The target is the 3-hydroxyacyl-[acyl-carrier-protein] dehydratase FabZ from Planctomycetota.

Target sequence: MRFELIDRVIELEENNIRALKTVTSAEEYLGDHFPGFPVLPGVMMLETLVQAGRKLTDALPQSPTMPLVVKEVRNLKYGNMVKPGQTLEVEVTLKKAEQDKYDFTGVGTVDGQVAVKGRFTLIPLDQAE

Starting minibinder: GVKELIEEIKKAKEKRPDKYPYLANLLILIAYSSSKDPEDRKILKELNKEVIKEIKEKIKKNQ

Computed backbone of the complex, before any changes:
Amino acid sequence: MRFELIDRVIELEENNIRALKTVTSAEEYLGDHFPGFPVLPGVMMLETLVQAGRKLTDALPQSPTMPLVVKEVRNLKYGNMVKPGQTLEVEVTLKKAEQDKYDFTGVGTVDGQVAVKGRFTLIPLDQAE
Amino acid sequence: GVKELIEEIKKAKEKRPDKYPYLANLLILIAYSSSKDPEDRKILKELNKEVIKEIKEKIKKNQ
Repeated sequence: MRFELIDRVIELEENNIRALKTVTSAEEYLGDHFPGFPVLPGVMMLETLVQAGRKLTDALPQSPTMPLVVKEVRNLKYGNMVKPGQTLEVEVTLKKAEQDKYDFTGVGTVDGQVAVKGRFTLIPLDQAE
Repeated sequence: GVKELIEEIKKAKEKRPDKYPYLANLLILIAYSSSKDPEDRKILKELNKEVIKEIKEKIKKNQ
């Protein structure tokens, strides 16, 4: 079963998406799976950026026909904690799309404060090793 | 550390097979991006290859 983190898309442009995620007890869902790993809240925030990136690629004129997987994460930084009841606003920008490789930057904020930011690359599953 | 991550991935594989490989892929990449130990990075790459294989198998099953 898949889980969807994006509650609402605010803006969708050719190379940019803004979306909202209201933080719920679902953020503790990863804690149930990986209780000893200290980055679990960050993993949920990063997954929100990734899902926004997938929505952006799905809207492209020549959208990918294969499922995309994360190949690389870079320059990942976490800021403020996001608590249940708060809303994470994410903005993801497609920086480069070459040879079915999609390179993104993303930032998530809560009340105007950075909670997560980073870069990630999506590639077609059949090209993932 | 990496040993603790491997153990958590094994537990998630048993408990939540429907979500295990996608979350594991992301967790491994986070650890890889922050690690400077060459041996840890090698182990993380090998573990991610196994997780990617699981994702490929799930996609084929749905086709």

Nothing here has been measured: the structures and the outcomes alike are computed predictions.

## Glutamate at position 30

Does the I30->E mutant outperform the starting design at binding? No, they are predicted to perform alike, so the start remains the current lead. On the binder's second helix, I30 rests against the target's V43, L46 and L76. Glutamate keeps only L76 of these but touches and hydrogen-bonds to target Y78, while contacts elsewhere with target H33 and F34 drop away. The gains and losses may roughly cancel.

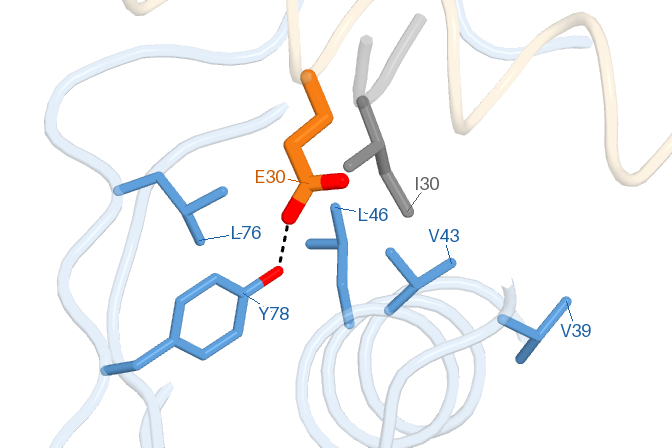
I30->E, with the old side chain in gray, the new one in orange, and target V43, L46, L76 and Y78 in blue. Throughout, dashed lines are the polar contacts of just the one model drawn; only those that persist from model to model count as bonds in the text.

## Tyrosine at position 30

How does I30->Y alter the interaction with the target? The predicted interaction is diminished, and isoleucine stays. Tyrosine keeps the old partners and adds target V39 and Y78, but the binder's K19, L26 and L29 lose target F3, V70 and V73, respectively. The bulky ring may make room for itself by displacing the rest of the helix.

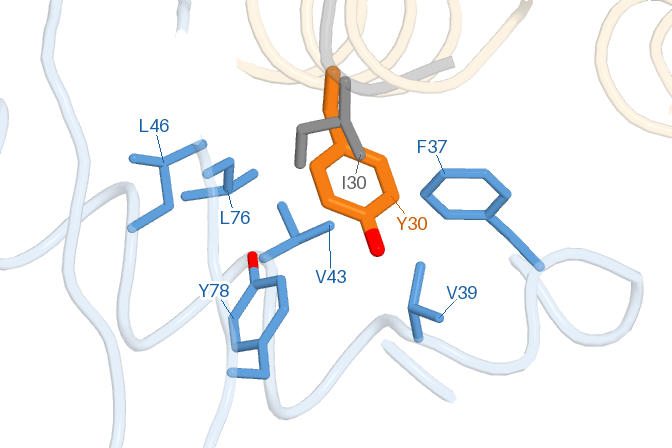
I30->Y among target V39, V43, L46, L76 and Y78.

## Valine at position 19

Would you expect K19->V to loosen the binder's hold? The modelled hold is about the same, so the change is not kept. Early in the second helix, lysine and valine both lean on target F3, which suggests that this contact needs some hydrocarbon surface but no positive charge.

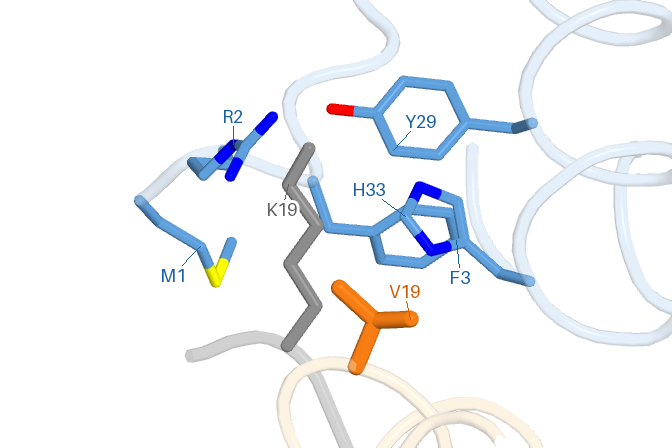
K19->V near target R2, F3 and Y29.

## Methionine at position 27

Does binding get worse or better with L27->M? Better, the prediction says, and this mutant becomes the current lead. Leucine in the second helix touches target F34, F37 and V43. Methionine retains just V43, while binder Y22 gains a contact with target R2. A flexible, unbranched side chain may let the helix settle more comfortably, though the contacts alone do not explain the gain.

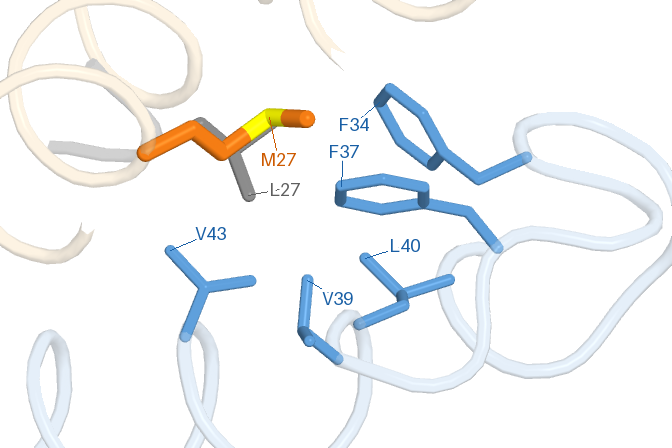
L27->M beside target F34, F37 and V43.

## Glutamine at position 16

Is R16->Q expected to enhance or reduce affinity? It is expected to do neither, and the current lead stands. Arginine in this binder loop lies against target H33, and glutamine does too. Arginine's charge and extra reach appear to add little.

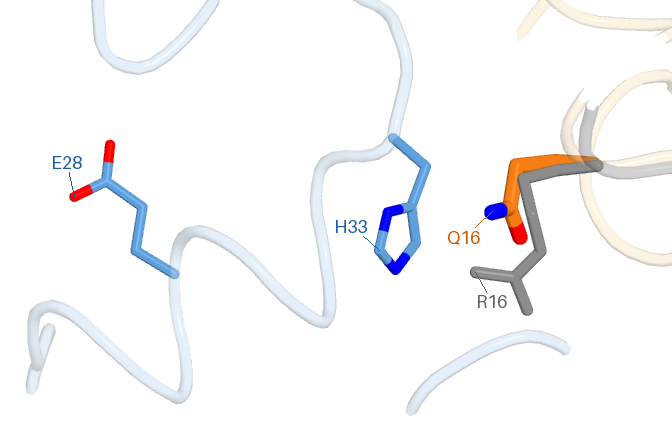
R16->Q with target E28 and H33.

## Arginine at position 15

Is binding increased, decreased or unchanged by K15->R? It is computed to be essentially unchanged, so lysine stays. From the first helix, K15 only grazes target D32 and H33. Arginine meets both and hydrogen-bonds to the D32 backbone. Such a bond may do little more than replace bonds to water.

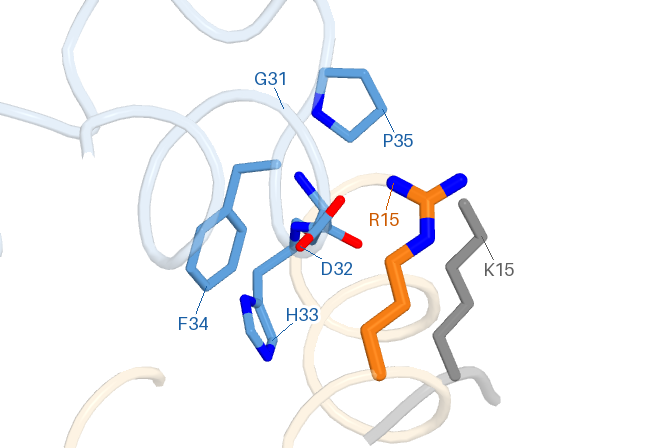
K15->R alongside target D32 and H33.

## Phenylalanine at position 23

Does the L23->F mutant outperform the current lead at binding? No, it is predicted to underperform and is set aside. Both side chains reach from the second helix to target F3, F34 and M44, but with phenylalanine, binder M27 loses target V43. The larger ring probably disturbs the fit one helical turn away.

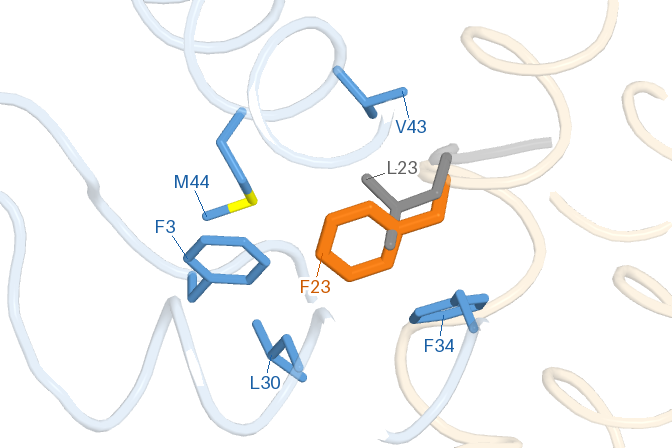
L23->F among target F3, F34, V43 and M44.

## Tryptophan at position 56

What does K56->W do to the interaction? It diminishes it in the prediction, so lysine is retained. K56, on the third helix, lies along target L125 and hydrogen-bonds to the backbone of target A128. Tryptophan touches target M66, L125 and D126 but lacks that bond. Elsewhere, binder I55 gains target V69 and binder Y22 loses target R2. The added surface does not seem to repay these losses.

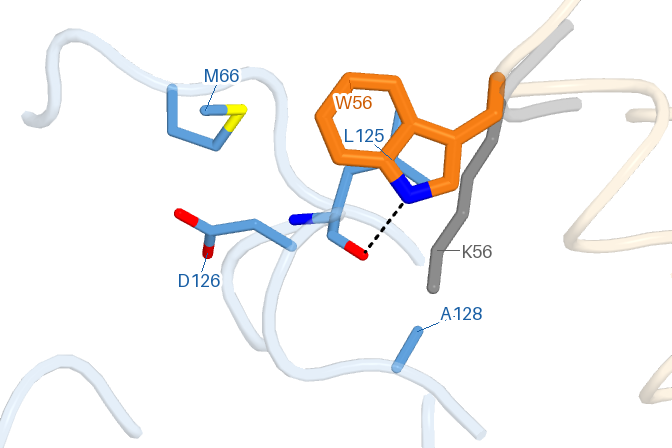
K56->W near target M66, L125, D126 and A128.

## Phenylalanine at position 52

Would you expect I52->F to loosen the hold on the target? The predicted hold hardly moves, and the current lead is kept. I52, on the third helix, meets target A128 and E129, and phenylalanine adds V69. Binder I55 also reaches V69 and binder N25 hydrogen-bonds to the target's V70 backbone, but binder I59 loses target L125. A larger nonpolar group seems to fit without net benefit.

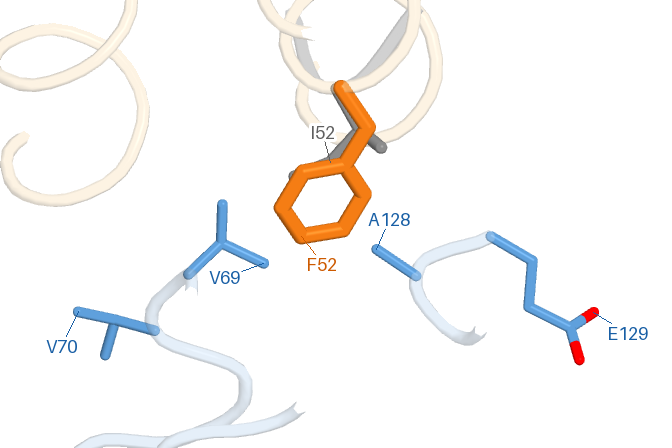
I52->F with target V69, V70, A128 and E129.

## Lysine at position 52

Can you tell whether binding gets worse or better with I52->K? It is predicted to get far worse, and the change is dropped. Isoleucine sits against target A128 and E129, but the mutant cannot be placed reliably on the target, leaving no new contacts to read. Since phenylalanine is tolerated, the likely trouble is putting a charge where a nonpolar side chain fits.

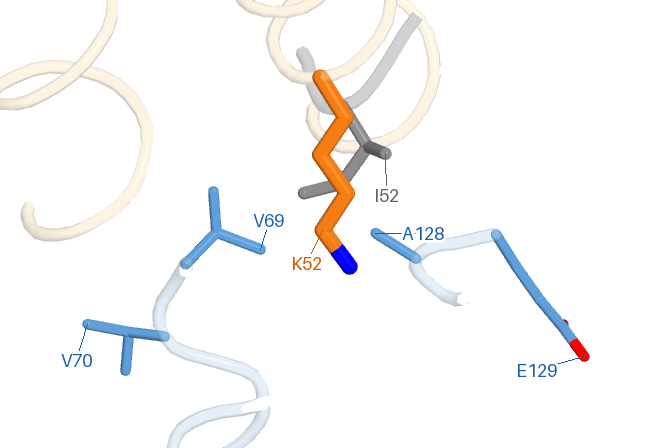
I52->K shown with target V69, V70, A128 and E129.

## Leucine at position 12

Should A12->L be affinity-enhancing or affinity-reducing? It is expected to be enhancing, and it joins L27->M in the current lead. Just before this change, alanine on the first helix has no lasting contact with the target. Leucine reaches target F34, and binder Y22 picks up target F3. Covering these aromatic rings with nonpolar surface plausibly accounts for the gain.

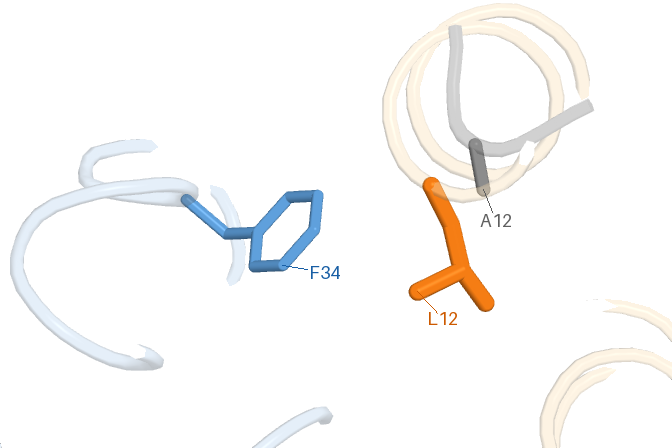
A12->L beside target F34.

## Arginine at position 11

Would you class binding after K11->R as increased, decreased or unchanged? About unchanged, by prediction, so the change is left behind. Neither residue at this first-helix position steadily engages the target. Binder L12 loses target F34 and binder Y22 loses target R2 without evident cost, a caution against crediting either contact too heavily.

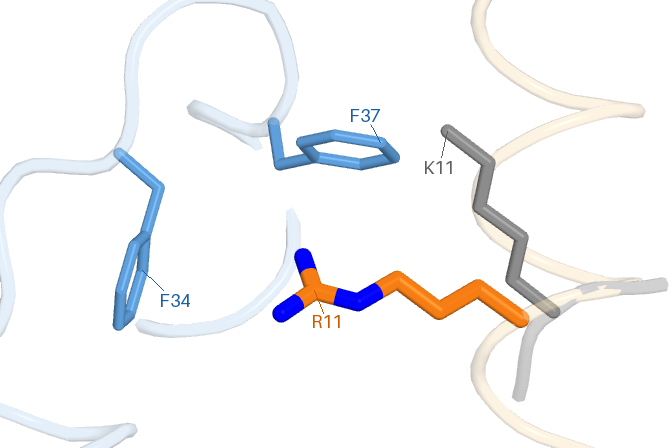
K11->R with target F34 and F37.

## Alanine at position 22

Does the Y22->A mutant bind better than the current lead? No, the two are modelled as performing alike, and tyrosine stays. Its ring extends from the second helix to target R2 and F3, whereas alanine merely brushes target E47. A residue can evidently sit in the interface and contribute little.

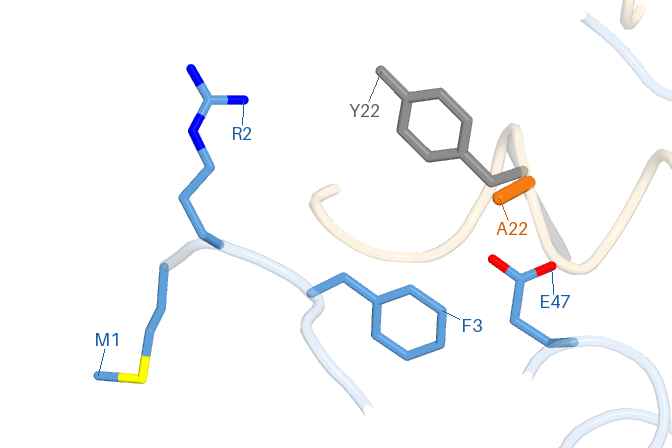
Y22->A near target R2, F3 and E47.

## Glutamate at position 19

How does K19->E affect the interaction? It leaves the predicted interaction much as it was and is not adopted. Glutamate touches target F3 just as lysine does. With positive, negative and nonpolar side chains all faring similarly, charge seems unimportant at this position.

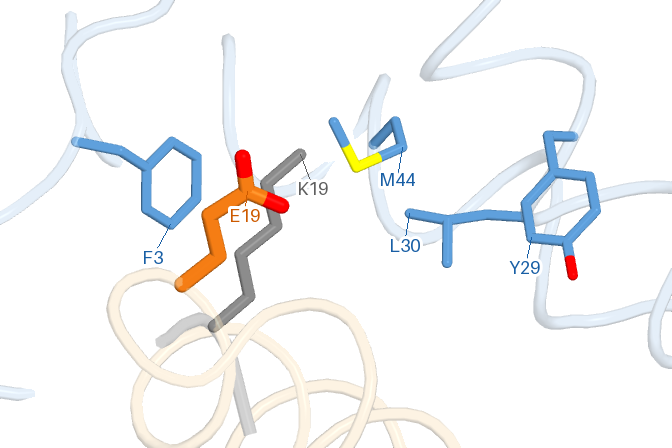
K19->E beside target F3, Y29, L30 and M44.

## Glycine at position 30

Would you expect I30->G to loosen the binder's hold? It tightens the predicted hold, and the current lead now carries it along with A12->L + L27->M. Glycine gives up isoleucine's contacts with target V43 and L46 and scarcely reaches L76. Meanwhile binder L26 gains target V50, and binder L12 loses target F34.

Glycine usually costs a helix some stability, but removing the side chain may let L26 seat more deeply. That reading fits the results on the starting design, where mid-sized glutamate is neutral and bulky tyrosine is harmful.

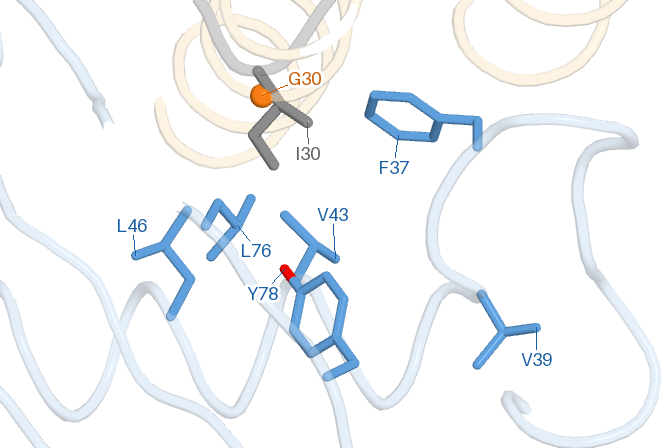
I30->G among target V43, L46, L76 and Y78.

## Histidine at position 26

Is binding worse or better with L26->H? Far worse, as computed, so the current lead is unchanged. From the second helix, L26 nestles among target V43, L46, E47, V50 and V70. The mutant yields no trustworthy bound arrangement, so its contacts are unknown. A rigid, polar ring presumably suits this mostly nonpolar pocket poorly.

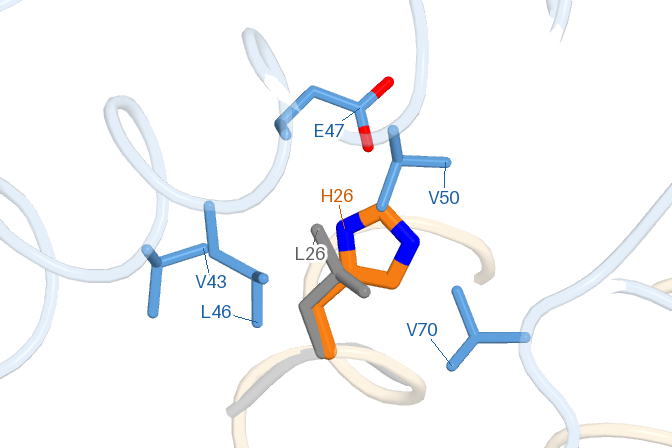
L26->H with target V43, L46, E47, V50 and V70.

## Asparagine at position 26

Is L26->N expected to raise or lower affinity? It is expected to lower it greatly, and leucine stays. Asparagine touches target L46 and hydrogen-bonds to E47, but gives up V43, V50 and V70. Elsewhere, binder N25 and S33 gain target V70 and V73, while binder Y22 and I59 lose target F3 and P67. Asparagine is close to leucine in size, so together with histidine it points to polarity as the likely problem.

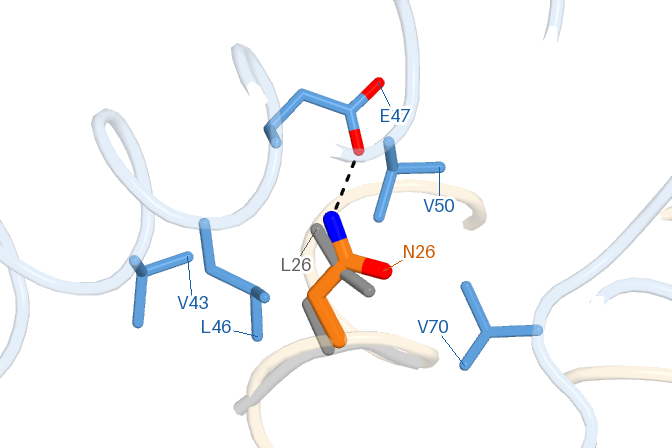
L26->N among target V43, L46, E47, V50 and V70.

## Leucine at position 56

Does K56->L leave binding increased, decreased or unchanged? Predicted binding is decreased, and the change is not kept. Leucine preserves the contact with target L125, but its side chain cannot hydrogen-bond to the A128 backbone. Tryptophan loses the same bond and also does worse, which suggests that lysine's polar tip matters here.

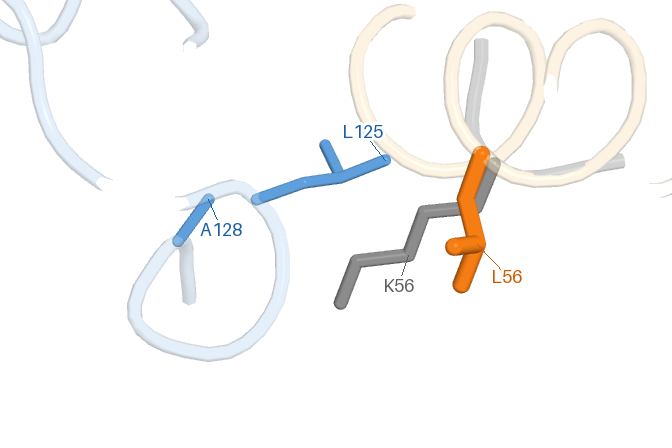
K56->L beside target L125 and A128.

## What the predictions favor

The best design of the series carries A12->L + L27->M + I30->G and is predicted to bind far better than the start, with a confidently modelled interface.

Final sequence: GVKELIEEIKKLKEKRPDKYPYLANLMILGAYSSSKDPEDRKILKELNKEVIKEIKEKIKKNQ

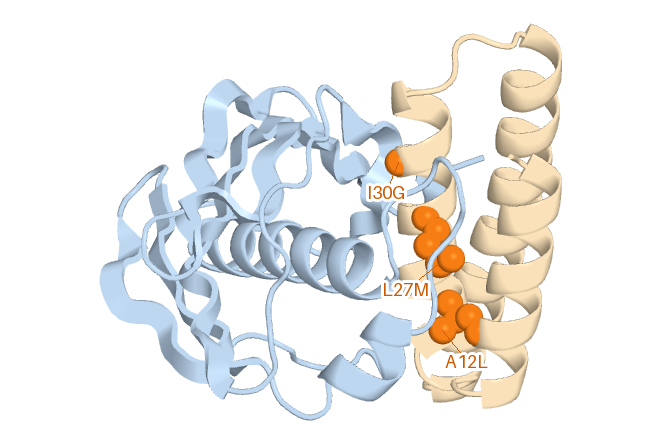
The whole final complex, with the target in pale blue, the binder in pale orange and the side chains that differ from the start as orange spheres.

The predictions favor a binder whose second helix presents a nonpolar face of well-matched size. At its center, L26 fills the pocket formed by target V43, L46, E47, V50 and V70. Around it, leucine is preferred to phenylalanine at binder position 23, methionine to leucine at 27, and glycine to isoleucine at 30. Binder L29 also lies against target V70, K71 and V73, though no mutant tests it.

On the third helix, the predictions favor a nonpolar residue at 52, either isoleucine or phenylalanine, and a lysine at 56 that can bond to the target's A128 backbone. On the first helix they prefer leucine to alanine at 12, although its contact with target F34 does not persist in the final complex. Binder positions 11, 15, 16, 19 and 22 are indifferent to the changes tried.

The predictions argue against polar side chains at binder position 26, lysine at 52, aromatic bulk at 23 or 30, and giving up the hydrogen bond at 56. On this target, a side chain that lets its neighbors fit appears to be worth more than one that simply touches more residues.